Fitting a minibinder to the edge of a thioredoxin-like fold

A surface that mixes exposed backbone, greasy side chains and charges makes competing demands on a binder. Backbone groups that lose their water need new hydrogen-bond partners, nonpolar side chains need a close fit, and charges need solvent or a counter-charge. The target here, a thioredoxin-like fold domain-containing protein from Ignavibacteria, presents all three. Every structure and outcome below comes from computation, and none has been measured in an experiment.

The target sequence is: MTLTLFITDKCPACARVKKQVDDITKKSNDLNLQIENIKDYPQKNLLIVPALYIEDELYAYGDINEKRLLKRIKVKETETAIISKL

The starting binder, 92 residues long, is: GLSKKEALKIAKKVRKRAKKLAKKAEKEGMSDDLMDDFNDLAITLHKVVKSNKKLRKHQLTIDAKGWKKGKIKEHEKILDRIINWIINILNN

The two are predicted to dock like this:
């Protein structure tokens, strides 16, 4: 499952959150973290940085709660498994 | 997509909800559930922007420096800034 963090240049909140998400994703072999600059993605129309996506879904802005993130990822994995059996 | 009328209606509802959340947070403290509720409001505004062609032509990006647990007024201010920006574009 891919997590994408959208950031911008010279952004203290982005540096803080990047460390948070990096620390979370390092604990799991199933999570891949990508870091992207919003300058390369104007079509996303992002209003706040940093912005964290789970796959193609905007999940949250700002600081990340690890337990809540992992719970949301688990729900998404379960939803995907149910849809594939239909 | 969202019409001008529909987008303005949603933005107005988000403003009302943000005020209620801020009052609740001041009384009870900024819980993780309330942080999720503030995030849901910000995501709703993002969806409004994505769903309206006029809004998509404009750019507003805010550094989430103040979007931290315990910064109740900063969450409300950031949401208000986005809402005012939406209203201004749609009315001009």
């Amino acid at each position: 499952m891919t997590l994408t963090l959208f950031i911008t240049d010279k952004c203290p909140a982005c540096a803080r959150v990047k460390k948070q998400v990096d620390d979370i994703t390092k604990k799991s072999n199933d999570l891949n973290l990508q870091i992207e600059n919003i300058k390369d993605y104007p079509q996303k129309n992002l209003l706040i940085v940093p912005a964290l996506y789970i796959e193609d879904e905007l999940y949250a802005y700002g600081d990340i709660n690890e337990k809540r993130l992992l719970k949301r990822i688990k729900v998404k994995e379960t939803e995907t498994a149910i849809i594939s059996k239909l | 997509g969202l019409s001008k009328k529909e987008a303005l209606k949603i933005a107005k509802k988000v403003r009302k909800r943000a005020k209620k959340l801020a009052k609740k947070a001041e009384k009870e403290g900024m819980s993780d559930d309330l942080m999720d509720d503030f995030n849901d409001l910000a995501i709703t505004l993002h969806k409004v922007v994505k769903s309206n062609k006029k809004l998509r032509k404009h750019q507003l990006t805010i550094d989430a420096k103040g979007w931290k647990k315990g910064k109740i007024k900063e969450h409300e201010k950031i949401l208000d800034r986005i809402i005012n920006w939406i209203i201004n574009i749609l009315n001009n």

In the starting model, the binder's second helix lies across the target. Its D32, D33 and D36 gather around target R68, while N39, A42, I43 and H46 meet the strand residues L58, A60 and Y61. A binder loop pairs its backbone, through I62 and A64, with target L47 and V49, and I78 and I82 of the fourth helix rest against target I48. Each design is made from the best design so far and compared with it.

When D33E/L45K/I62V is applied, contact with the target is predicted to weaken drastically. Beforehand, binder D33 forms a salt bridge with target R68, L45 grazes target L47, and I62 makes backbone hydrogen bonds with L47 and V49. Afterwards, the model cannot place the binder with confidence, so there are no new contacts to read. Putting a charge at the nonpolar position 45 may be costly, but the three replacements cannot be judged separately. The starting design stays.

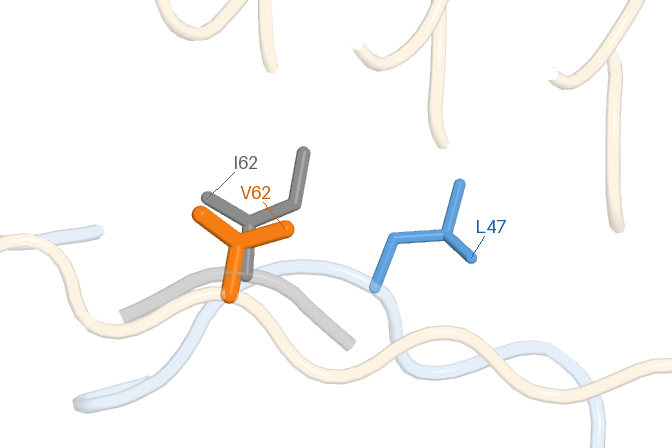
The binder's I62V is shown near target L47, with the old side chain gray, the new one orange and target residues blue. In every panel, a dashed line is a polar contact in that particular model; the text counts only contacts that most of the models share.

Predicted binding for the K50L variant is stronger than for the starting design. In the second helix, K50 hydrogen-bonds to the backbone of target Q43 and lies against N45, whereas leucine only brushes Q43, K44 and N45. Meanwhile binder R56 takes up a hydrogen bond to the Q43 backbone, and H46 gains one to the N45 backbone. The benefit may therefore come from letting neighbors engage this target loop. K50L is carried forward.

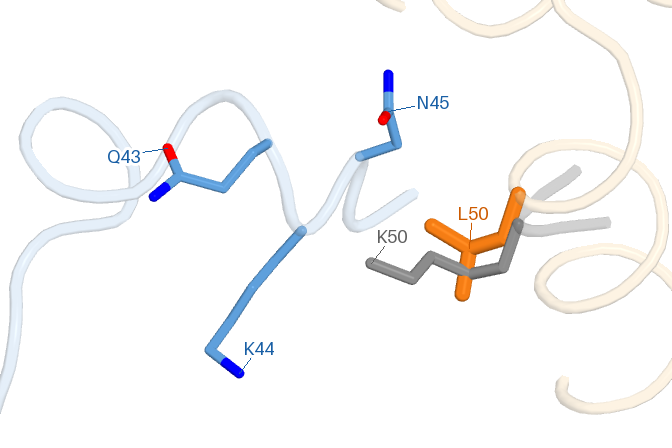
K50L is shown with target Q43, K44 and N45.

According to the structural model, D32T leaves binding essentially unaffected. Binder D32 hydrogen-bonds to target N65 and touches R68, while threonine simply rests against N65. Binder W67 also loses contact with target Y61. With D33 and D36 already pairing with the arginine, a third acid may add little. The replacement is not kept.

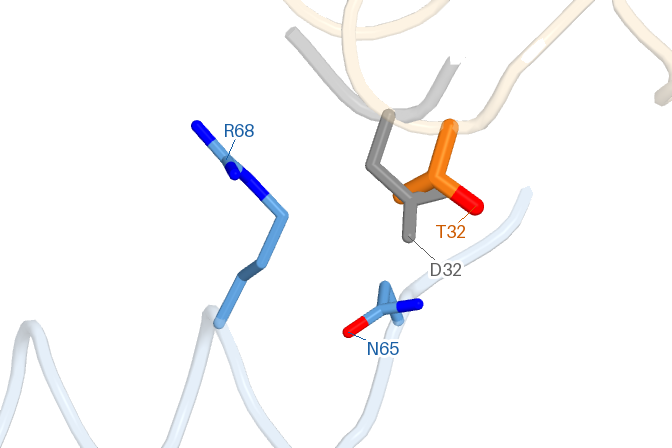
D32T is shown with target N65 and R68.

Computed binding after A64G is better than that of the best design so far. Both alanine and glycine at this loop position make a backbone hydrogen bond with target V49. Elsewhere, the backbone of binder H58 gains a hydrogen bond to target N45, and H46 loses its bond to that residue's backbone. Glycine has no methyl group to accommodate and allows more backbone angles, which plausibly helps the loop settle against the target. A64G joins K50L.

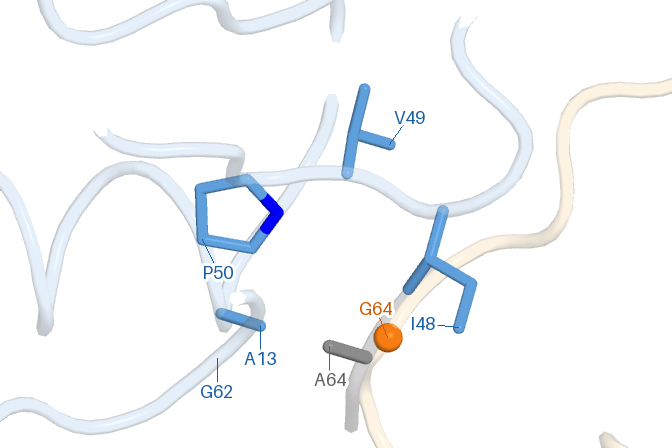
A64G is shown with target A13, I48, V49, P50 and G62.

The calculations indicate that M30F is neutral toward complex formation. Position 30 lies in a binder loop, and neither methionine nor phenylalanine makes lasting contact with the target. The aromatic ring apparently has nothing across the interface to cover, and methionine stays.

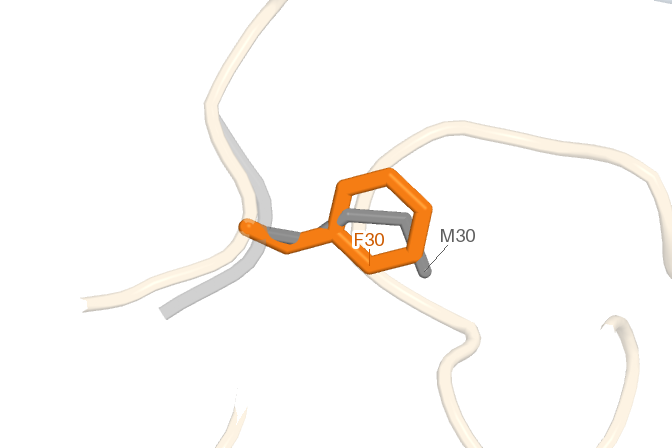
M30F is shown, with no target residue close enough to draw.

With L34D, the hold on the target is expected to persist unchanged. Although position 34 belongs to the second helix, neither side chain steadily reaches the target. There are shifts further away: binder Q59 moves its hydrogen bond from the backbone of target P42 to that of L46, W67 meets G62, and K68 meets D63. These bring no net predicted gain, and the design is set aside.

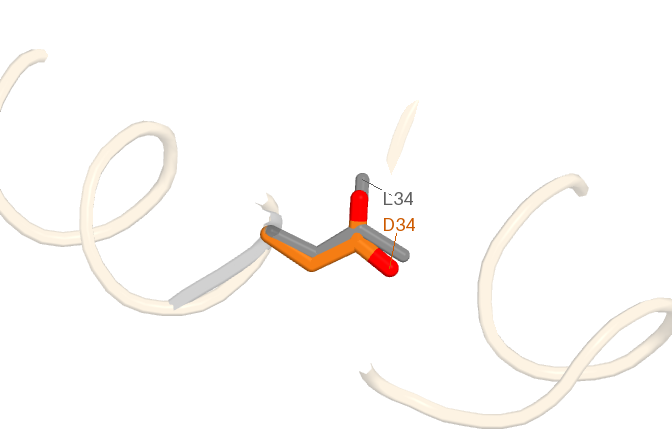
L34D is shown, with no target residue near enough to appear.

Modelled binding strength for H46D is far lower than for the best design so far. Binder H46 hydrogen-bonds to the backbone of target K44 and lies against L46 and L58, whereas aspartate retains only the L58 contact. Binder L60 gains backbone pairing with target L47, but D32, V49 and T61 lose contacts with target R68, L47 and L46, respectively. Histidine can both donate a hydrogen bond and cover leucines with its ring. A short, charged carboxylate is poor at both, which probably explains the loss. Histidine stays.

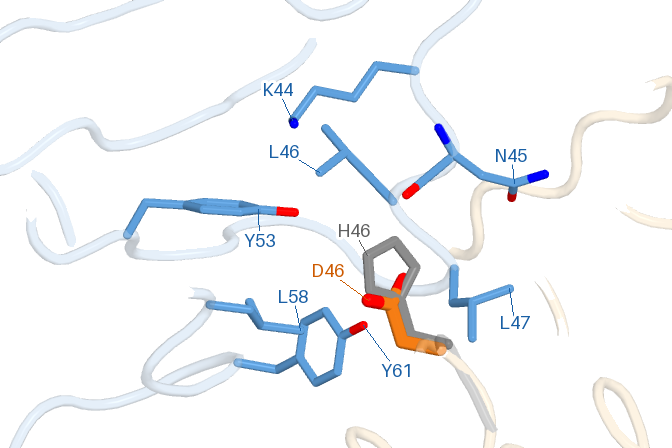
H46D is shown with target K44, N45, L46, L47, Y53, L58 and Y61.

In the model, A42G makes no real difference to binding. The methyl group of binder A42, in the second helix, sits against target Y61, and glycine hardly reaches that ring. This small contact seems dispensable, but removing it offers no advantage, so alanine remains.

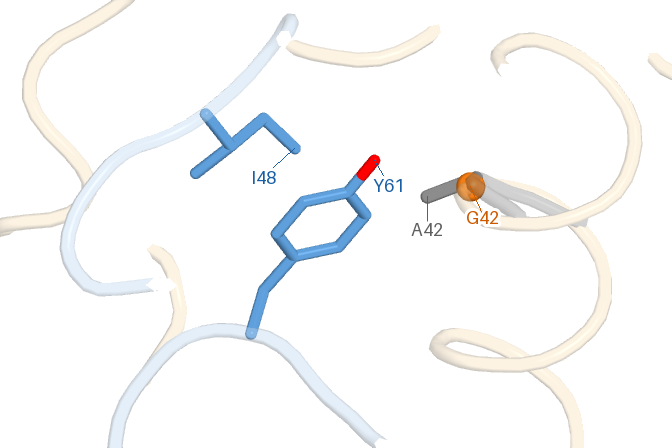
A42G is shown with target I48 and Y61.

After L55I, predicted binding is on par with that of the best design so far. In the binder's third helix, leucine skims target N45, and isoleucine makes no persistent contact. The hydrogen bond from the H58 backbone to N45 also disappears, suggesting that this bond alone counts for little. L55I is dropped.

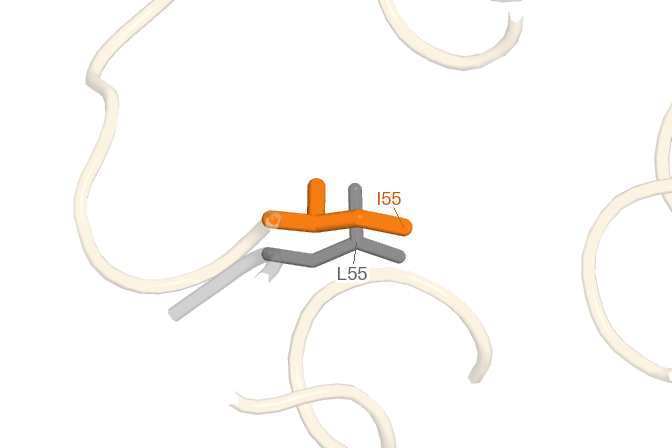
L55I is shown, with no target residue within drawing range.

The calculations suggest that A42F disfavors complex formation. Where alanine touches only target Y61, phenylalanine reaches I48 too. Binder D32, H46 and W67 gain contacts with target N65, N45 and A13, while H58 and Q59 lose hydrogen bonds to N45 and P42, and K68 moves away from the like charge of R16. Such widespread rearrangement suggests that the ring is too bulky and shifts the binder to make room. It is not kept.

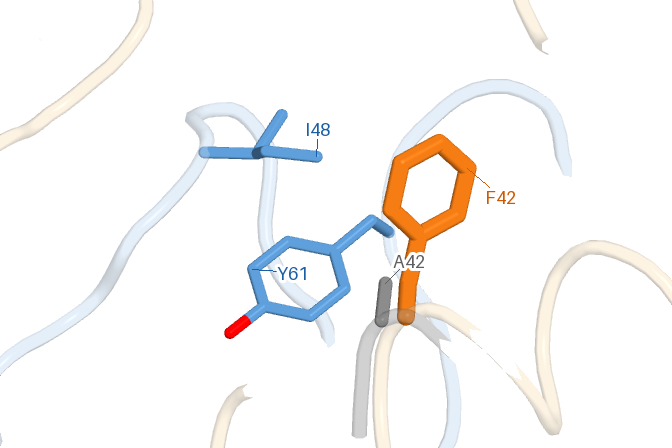
A42F is shown with target I48 and Y61.

When A42I is applied, the model predicts that the association weakens sharply. Isoleucine also adds target I48 to the Y61 contact, and H46 gains a hydrogen bond to the N45 backbone, but binder V49 loses touch with target L47. Since glycine is tolerated and both larger residues fare worse, space here is probably tight. Isoleucine branches close to the backbone, which might make it harder to fit than phenylalanine, though the contacts do not explain the difference. Alanine stays.

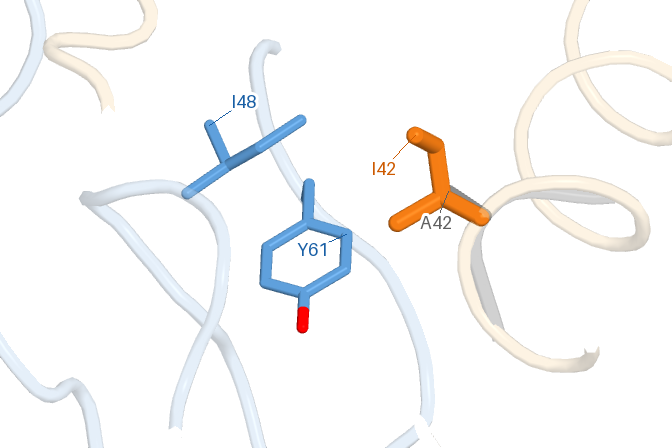
A42I is shown with target I48 and Y61.

Computed binding strength for K65R seems level with the best design so far. In the binder loop, lysine just reaches target A13, and arginine lightly touches both A13 and R16. The positive charge is conserved and no firm interaction forms, so lysine is retained.

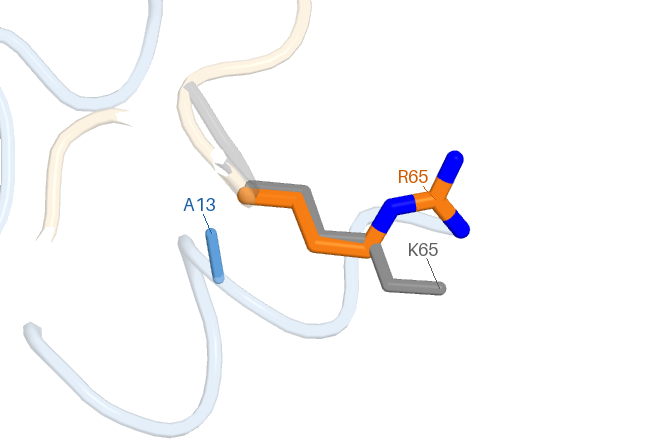
K65R is shown with target A13.

According to the model, L34D/T61L/G66Y increases binding. Binder T61 lies against target I38 and V49 and hydrogen-bonds to the L46 backbone. Leucine gives up that bond but touches I38, I48 and V49, a nonpolar cluster that suits its chemistry. Positions 34 and 66 have no sustained target contact before or after. Nearby, the K65 backbone gains a hydrogen bond to target R16, and W67 bonds to the Y61 backbone and rests on G62.

L34D was neutral alone, which points toward the loop replacements. Better packing by L61 is a reasonable guess, but Y66 could reshape the loop, and neither is tested by itself. All three are carried forward.

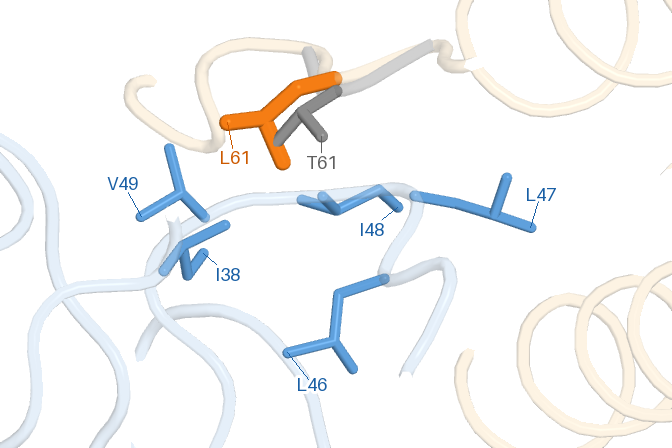
T61L is shown with target I38, L46, L47, I48 and V49.

With D32E, modelled binding is about as good as that of the best design so far. At this stage binder D32 touches only target R68. The longer glutamate keeps that contact and also hydrogen-bonds to N65 and lies against it. As with threonine, the outcome hardly moves, perhaps because water competes well for these polar groups. Aspartate stays.

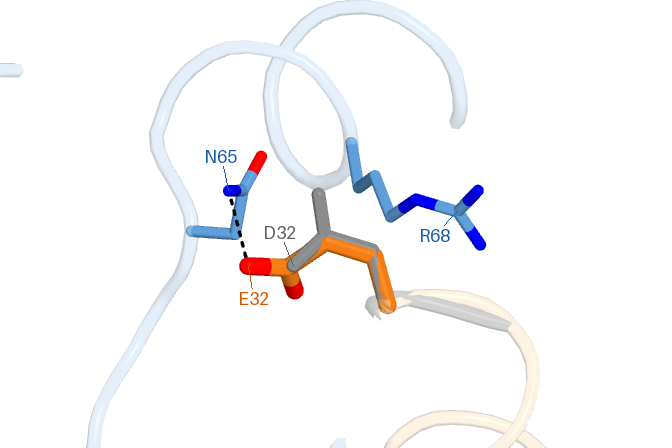
D32E is shown with target N65 and R68.

The calculations indicate that G64A works against complex formation. The backbone hydrogen bond to target V49 survives, and binder H46 and W85 gain contacts with N45 and L47. However, H58, K65 and W67 lose their hydrogen bonds to target N45, R16 and Y61. Glycine is thus preferred in two different backgrounds, supporting the idea that even a methyl group disturbs this loop. Glycine is kept.

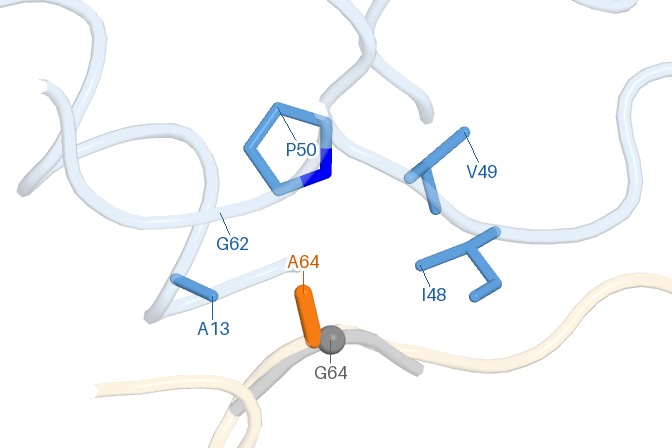
G64A is shown with target A13, I48, V49, P50 and G62.

When D36S is applied, predicted binding should remain much the same. Binder D36 lies against target R68 and forms a salt bridge with it. Serine substitutes a hydrogen bond, and D32 loses its R68 contact. The acid at position 33 is still present and may be enough for the arginine. D36S is not adopted.

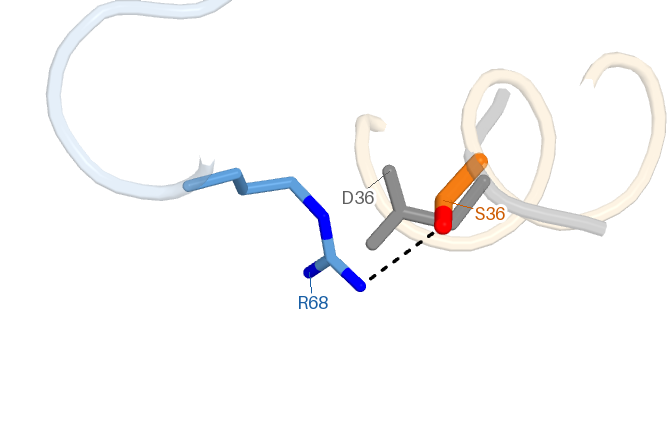
D36S is shown with target R68.

The best design overall carries L34D/K50L/T61L/A64G/G66Y. It is predicted to bind far better than the starting design, with a confidently modelled interface.

Its sequence is: GLSKKEALKIAKKVRKRAKKLAKKAEKEGMSDDDMDDFNDLAITLHKVVLSNKKLRKHQLLIDGKYWKKGKIKEHEKILDRIINWIINILNN

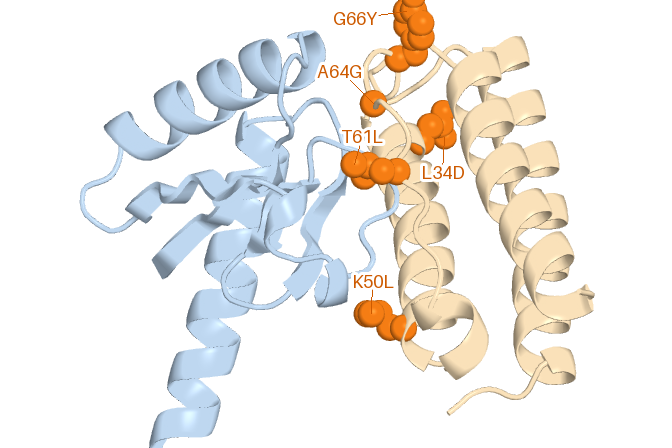
The whole final complex is shown with the target pale blue, the binder pale orange and side chains that differ from the start as orange spheres.

For this target, the predictions favor a binder loop that pairs its backbone with target L47 and V49 through positions 62 and 64, with glycine at 64. The best model surrounds this pairing with nonpolar side chains: binder L61 on target I38, I48 and V49, W67 on I48 and Y61, and I78 and I82 on I48. The individual contributions of these side chains remain untested.

Along the second helix, the predictions favor histidine at 46, where it hydrogen-bonds to the target's K44 backbone and covers two leucines, a small residue at 42 facing target Y61, and leucine over lysine at 50. Acidic residues complement target R68, although either position 32 or 36 tolerates a small neutral polar residue. The changes to avoid are aspartate at 46, bulk at 42, alanine at 64 and the D33E/L45K/I62V combination. Single replacements that only graze the target or miss it, as at 30, 34, 55 and 65, bring no predicted benefit.